Mutations at the interface of a nanobody and a bacterial globin

The starting design is a nanobody (VHH) modelled against helices and adjoining loops of a globin domain-containing protein from Pseudomonadota. All structures and binding effects described here are computed, and none is measured.

Target sequence: MIADQIVSCLEQVGDRCKDPTALVYERLFSANPEMKPLFIMDGNDAVKGQMLFQVLDGIIDFVGDRRYAETLFLSELINHDIIGVPPRVFSTFFRTIMETFRDIMGADWTAEFDQAWAQLLSDLDEMIREKAEVA

Starting nanobody: QVQLQESGGGLVQAGGSLRLSCAASGTDKWDLGMGWYRQAPGKQREWVAGIIFRRMIRYADFVKGRFTISRDNAKNTVFLQMNSLKPEDTAVYYCNRPSSSNGPDAEPWGKGTQVTVSS

Structure prediction before any mutation:
Amino acid sequence: MIADQIVSCLEQVGDRCKDPTALVYERLFSANPEMKPLFIMDGNDAVKGQMLFQVLDGIIDFVGDRRYAETLFLSELINHDIIGVPPRVFSTFFRTIMETFRDIMGADWTAEFDQAWAQLLSDLDEMIREKAEVA
Amino acid sequence: QVQLQESGGGLVQAGGSLRLSCAASGTDKWDLGMGWYRQAPGKQREWVAGIIFRRMIRYADFVKGRFTISRDNAKNTVFLQMNSLKPEDTAVYYCNRPSSSNGPDAEPWGKGTQVTVSS
Repeated sequence: MIADQIVSCLEQVGDRCKDPTALVYERLFSANPEMKPLFIMDGNDAVKGQMLFQVLDGIIDFVGDRRYAETLFLSELINHDIIGVPPRVFSTFFRTIMETFRDIMGADWTAEFDQAWAQLLSDLDEMIREKAEVA
Repeated sequence: QVQLQESGGGLVQAGGSLRLSCAASGTDKWDLGMGWYRQAPGKQREWVAGIIFRRMIRYADFVKGRFTISRDNAKNTVFLQMNSLKPEDTAVYYCNRPSSSNGPDAEPWGKGTQVTVSS
């Protein structure tokens, strides 16, 4: 159910914005300036762009077959927890992606997109909480 | 089980061109993300380019402008057109999904396709 809406949203965002990397990170750091040091290891956009594309492909997988997404996100959660990055940074990043895409879509952001992304964010938060408690 | 097969590598002179292919099988879902990566001897594997669907595309800074990633929906294939090749581009080139390219349970990397650029 939400898979169709998420895929449709990503396709339409892609039609309007070939590479949303800068928009996502500008929004993240504007709203959460304390996070900037967590992401500024080398100061260029290559790592940020690669990470966003990993997350977007992970989201596609998560709403579909869910073959890789849990392992990807759990591995990133464990690696970041080891260096002191709290799990809530992941939730903030996912929400920032949704908000950026909503802005890109503007008036074409539908109630169905809104509902699907709300459910996706809730499902991702639940997965993170469950995996963090087991670990 | 998704399986990826790289092809199209070879030996070319500097300034030449090659077109790499990444054919996917074991899935009817070709709309997934795909990335190209490369590994030169003694170096870590590095990201070259990524594509989500047909339109979200990003290149690593070092290859921007010389390489073009694309996909053919009908053949479930992603391409990397490589122009103006330099000796520094000599490496084994791999494709993989961005979501599965790292992590403990990621799909194994394929054999890749060797690109060798001579002076």

Residues are numbered sequentially along each chain, not by an antibody scheme. In CDR2, binder I52, M56 and R58 gather around target F53, while the binder's own F53 lies against target V7, L10, E11 and I60. Binder G33 in CDR1 and R97 and S99 in CDR3 make polar contacts with target D57, and binder E107 reaches target R67 and Y68. Each mutant is made from, and compared with, the best design so far, called the baseline.

The CDR3 mutation E107->W comes out behind in the prediction. Glutamate forms a salt bridge with target R67 and a hydrogen bond with target Y68, whereas tryptophan finds no lasting partner. Losing these polar contacts probably accounts for the decline.

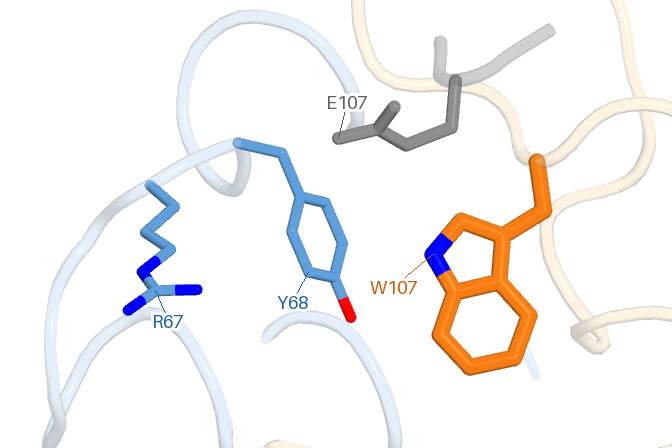
E107->W is shown with the old side chain in gray, the new one in orange, and target R67 and Y68 in blue. In every panel, a dashed line is a polar contact in that particular model; a bond that most other predictions lack is treated as absent in the text.

G103->L, also in CDR3, leaves predicted affinity about the same and is not kept. Glycine only grazes target S75, while leucine rests against target Y68, T71 and L72. Losses elsewhere, including the contact of binder S100 with target Y68, may offset the added packing.

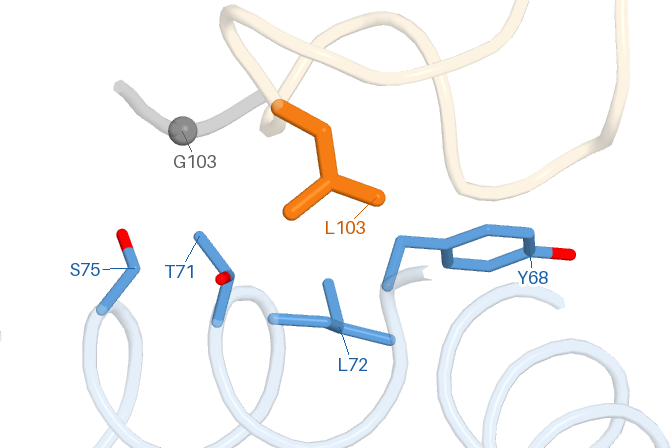
G103->L is shown with target Y68, T71, L72 and S75.

The mutant combining R55->Y, R97->H, D105->N and E107->M underperforms severely in silico. It cannot be placed reliably on the target, so its contacts are unknown. Removing the salt bridges from binder R97 to target D57 and D61, and from binder E107 to target R67, is a plausible cause, but no mutation can be singled out.

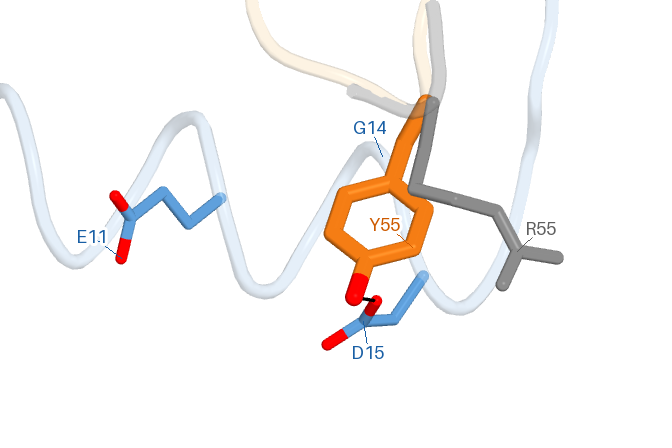
R55->Y appears with target E11, G14 and D15.

S100->D is expected to reduce affinity. The CDR3 serine sits against target Y68, which aspartate hardly reaches, and binder E107 also loses its hold on target R67 and Y68. The added negative charge may unsettle this part of the loop.

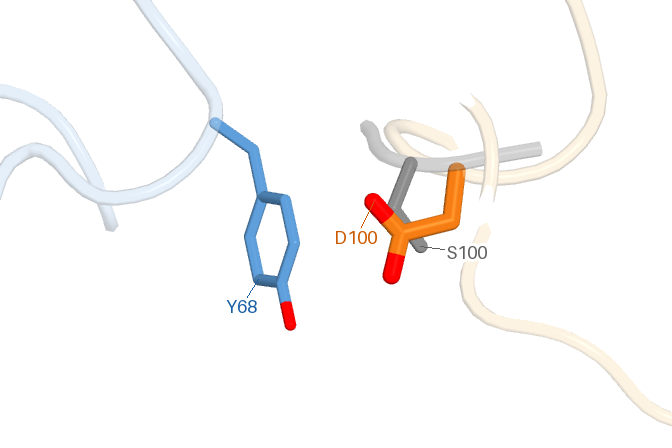
S100->D is drawn with target Y68.

W30->R, in CDR1, comes out ahead in the prediction and enters the baseline. Neither side chain contacts the target steadily, and binder I57 loses its packing against target K18, so the contacts do not explain the gain.

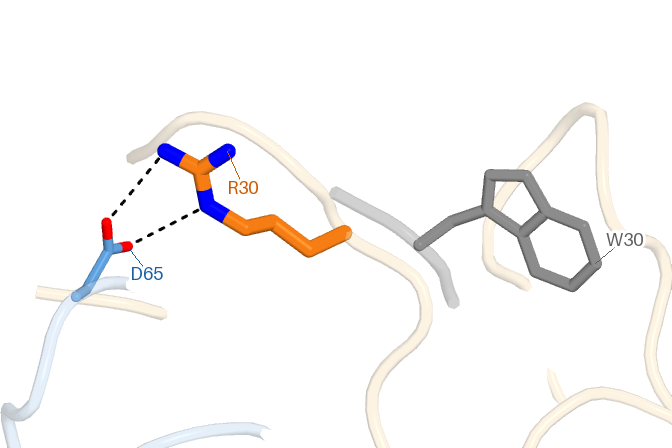
W30->R is shown with target D65.

With R58->H in CDR2, the design outperforms that baseline in silico and replaces it. Histidine keeps arginine's packing against target D19, T21, G49 and F53 but gives up the salt bridge to D19 and the hydrogen bond to the backbone of target D45. Binder W47 now reaches target A46 and F53, and binder I52 reaches target I60, suggesting that the shorter side chain lets its neighbours settle closer.

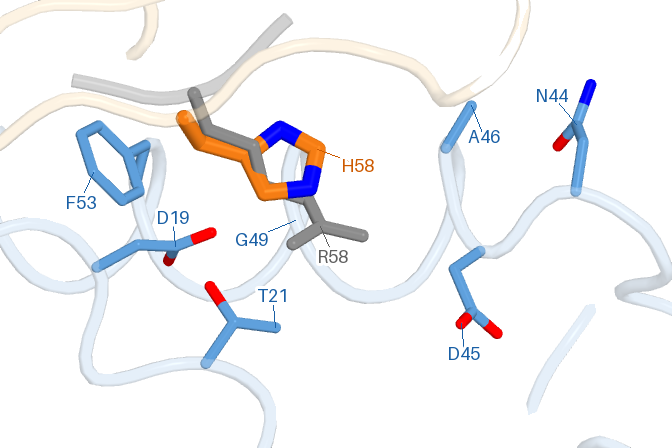
R58->H appears among target D19, T21, N44, D45, A46, G49 and F53.

R55->S comes out level in the prediction, and the baseline stands. In that baseline, the CDR2 arginine lies against target G14 and forms a salt bridge with target D15. Serine keeps the G14 contact and hydrogen-bonds to D15, apparently an adequate substitute.

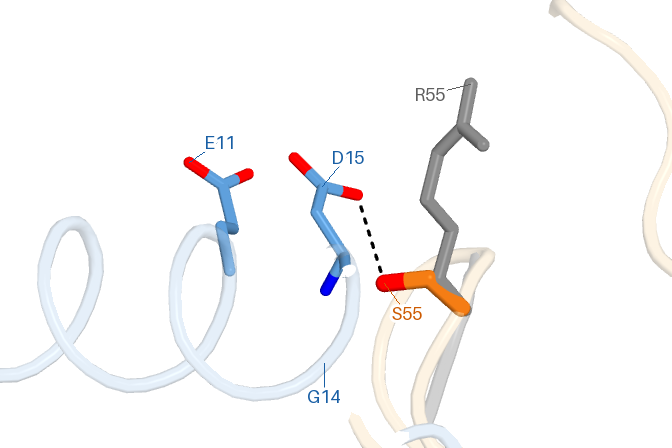
R55->S is drawn with target E11, G14 and D15.

D28->E is expected to have little effect on affinity and is set aside. This CDR1 mutation preserves the charge, and neither side chain engages the target consistently.

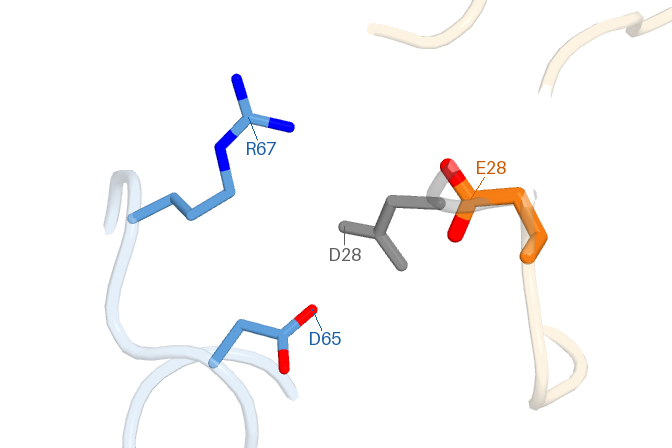
D28->E is shown with target D65 and R67.

Next door, T27->E performs much like the baseline in silico and is not adopted. Threonine has no stable partner, while glutamate forms a salt bridge with target R67 but also approaches target D65. Attraction and repulsion may roughly cancel.

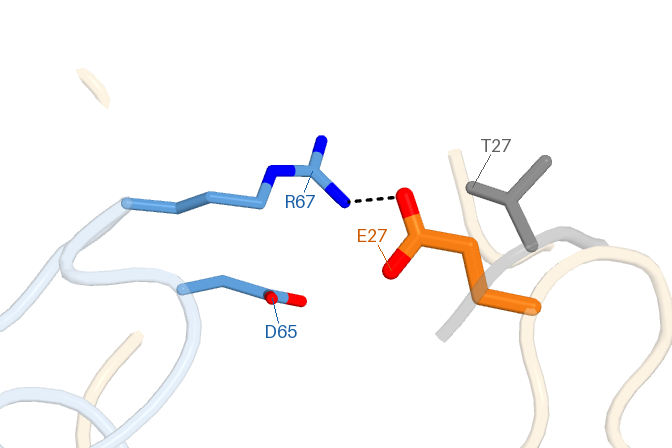
T27->E appears with target D65 and R67.

The prediction puts I52->N behind the baseline. This CDR2 isoleucine fits against target F53, L56, D57 and I60, of which asparagine retains only F53, and binder R97 loses its salt bridge to target D57. A polar amide seems poorly suited to this largely hydrophobic patch.

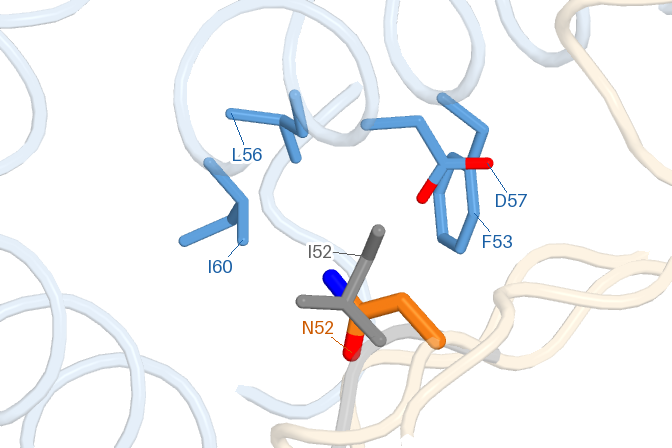
I52->N is shown with target F53, L56, D57 and I60.

Together, L32->I, R55->S, P98->L and N102->S are expected to enhance affinity, and all are carried forward. Binder S55 hydrogen-bonds to target D15 and the backbone of target G14. Binder L98 keeps proline's contacts with target F53 and D57 but leaves Q54, while binder I32 and S102 only skim the surface. Binder H58 also gains hydrogen bonds to target D19 and T21. R55->S was neutral alone, and the benefit cannot be assigned to any one mutation.

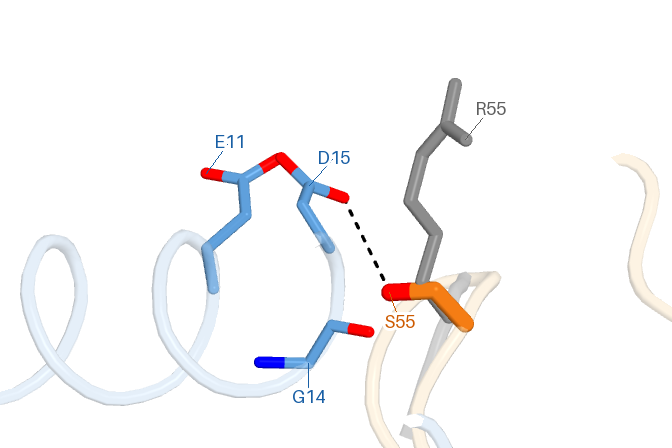
R55->S, as part of this combination, is drawn with target E11, G14 and D15.

E107->Y underperforms the new baseline in silico. Like tryptophan, tyrosine gives up glutamate's interactions with target R67 and Y68 without securing any of its own. This site appears to favor a carboxylate over an aromatic ring.

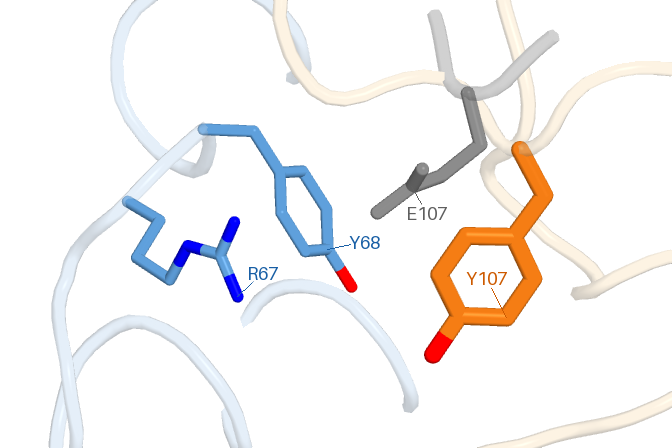
E107->Y is shown with target R67 and Y68.

The combination of K29->S, G33->S, F53->G and G103->L roughly ties with the baseline in the prediction and is not retained. It removes the salt bridge from binder K29 to target D65 and the ring that covered target V7, L10 and E11. In exchange, binder I32 and I52 reach target V7 and L10 respectively, and binder L103 meets target Y68, T71, L72 and E76. Position 33 still hydrogen-bonds to target D57. Gains may be masking losses here.

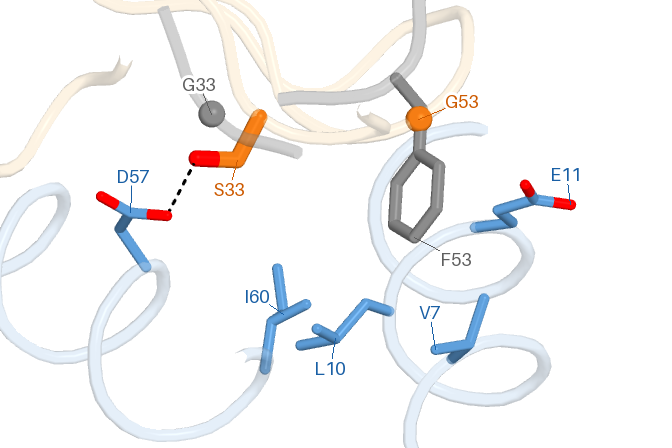
F53->G and G33->S appear with target V7, L10, E11, D57 and I60.

A mutant carrying I52->L, S55->D, L98->R and S101->A comes out far behind in the prediction. Binder L52 preserves isoleucine's contacts and position 101 stays peripheral, but binder D55 leaves target G14 and D15 for a salt bridge with K18. Binder R98 meets target Y68 instead of F53 and D57, and binder G33 loses its backbone hydrogen bond to target D57. Disruption around that aspartate may contribute, although the individual effects cannot be separated.

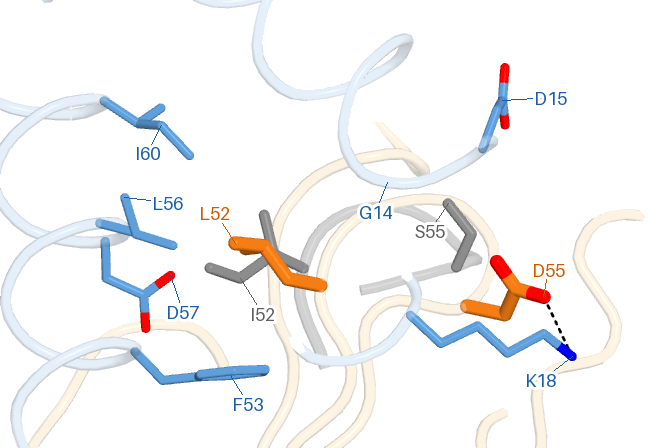
I52->L and S55->D are drawn with target G14, D15, K18, F53, L56, D57 and I60.

On its own, L98->F is expected to reduce affinity. Leucine nestles against target F53 and D57, whereas phenylalanine lies against target Q54, and binder S99 also loses packing with target D57. The ring may be too bulky or rigid for the space leucine fills.

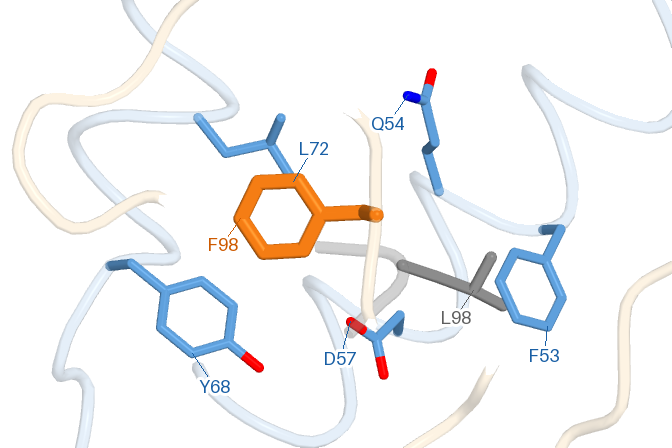
L98->F is shown with target F53, Q54, D57, Y68 and L72.

Combining D31->L, I57->R, R97->H and L98->Q gives a mutant that underperforms by a wide margin in silico. Position 31 contributes little contact either way, and position 57 keeps its backbone hydrogen bond to target K18. Histidine, however, loses the salt bridge from binder R97 to target D57 and its contact with target Y68, while glutamine retains only target F53. R97->H is a suspect, since histidine is shorter and mostly uncharged, but it is never tested alone.

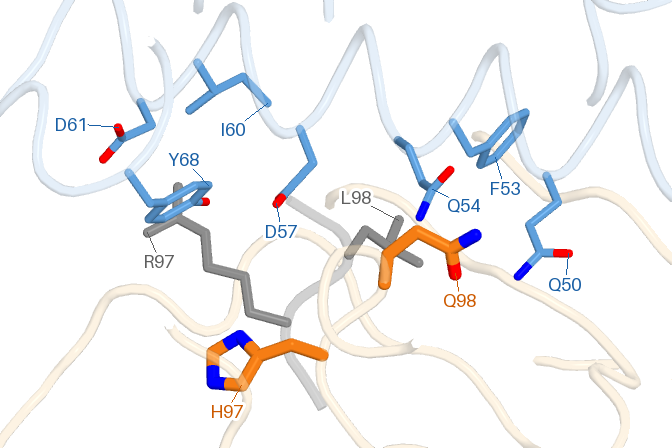
R97->H and L98->Q appear with target Q50, F53, Q54, D57, I60, D61 and Y68.

I57->A makes little difference in the prediction, so isoleucine stays. This CDR2 position hydrogen-bonds to target K18 from backbone to backbone, and alanine preserves that bond, which probably explains the tolerance.

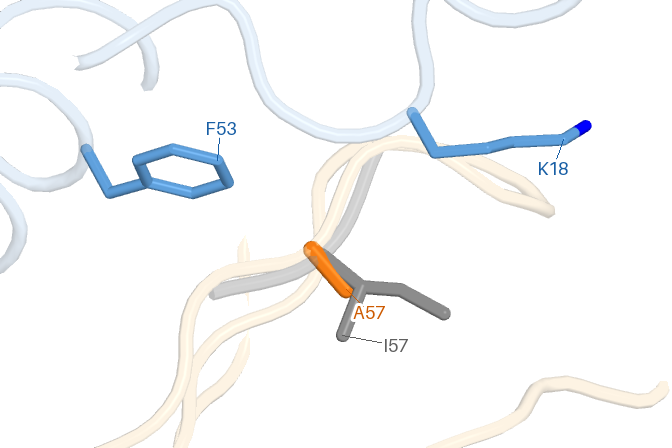
I57->A is drawn with target K18 and F53.

The best design overall carries W30->R, L32->I, R55->S, R58->H, P98->L and N102->S. It comes out far ahead of the starting design in the prediction, and its interface is modelled with confidence.

Final nanobody: QVQLQESGGGLVQAGGSLRLSCAASGTDKRDIGMGWYRQAPGKQREWVAGIIFRSMIHYADFVKGRFTISRDNAKNTVFLQMNSLKPEDTAVYYCNRLSSSSGPDAEPWGKGTQVTVSS

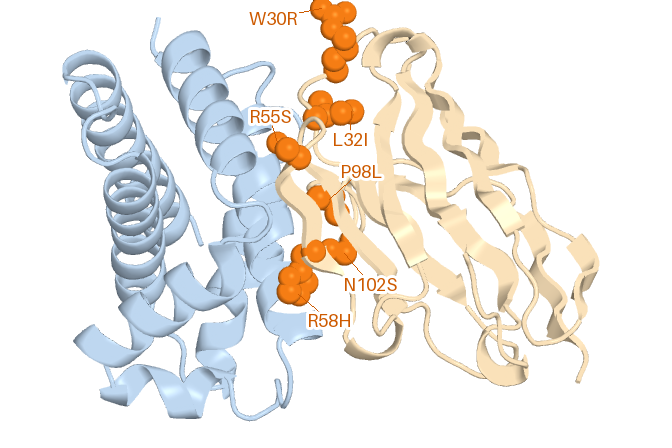
The final complex is shown with the target in pale blue, the binder in pale orange, and side chains that differ from the start as orange spheres.

The predictions favor a binder organized around target F53 and D57. Near target F53, they favor hydrophobic side chains at binder positions 52 and 98, alongside the unvaried M56, and histidine over arginine at 58. Target D57 is held by the binder's G33 backbone, S99 and positively charged R97. Beyond this core, glutamate at binder 107 and serine at 100 suit the target loop bearing R67 and Y68. Arginine is preferred to tryptophan at binder 30, with no evident contact to explain it. Binder position 55 accepts arginine or serine, both able to donate a hydrogen bond to target D15, while positions 27, 28, 57 and 103 tolerate the single mutations tried.

The predictions disfavor aromatic residues at binder 107, aspartate at 100, asparagine at 52 and phenylalanine at 98. Replacing binder R97 also looks risky, though that evidence comes only from combined mutations. Extra contacts at the rim bring no clear predicted benefit by themselves, so preserving the central packing and its nearby charge pairs comes first.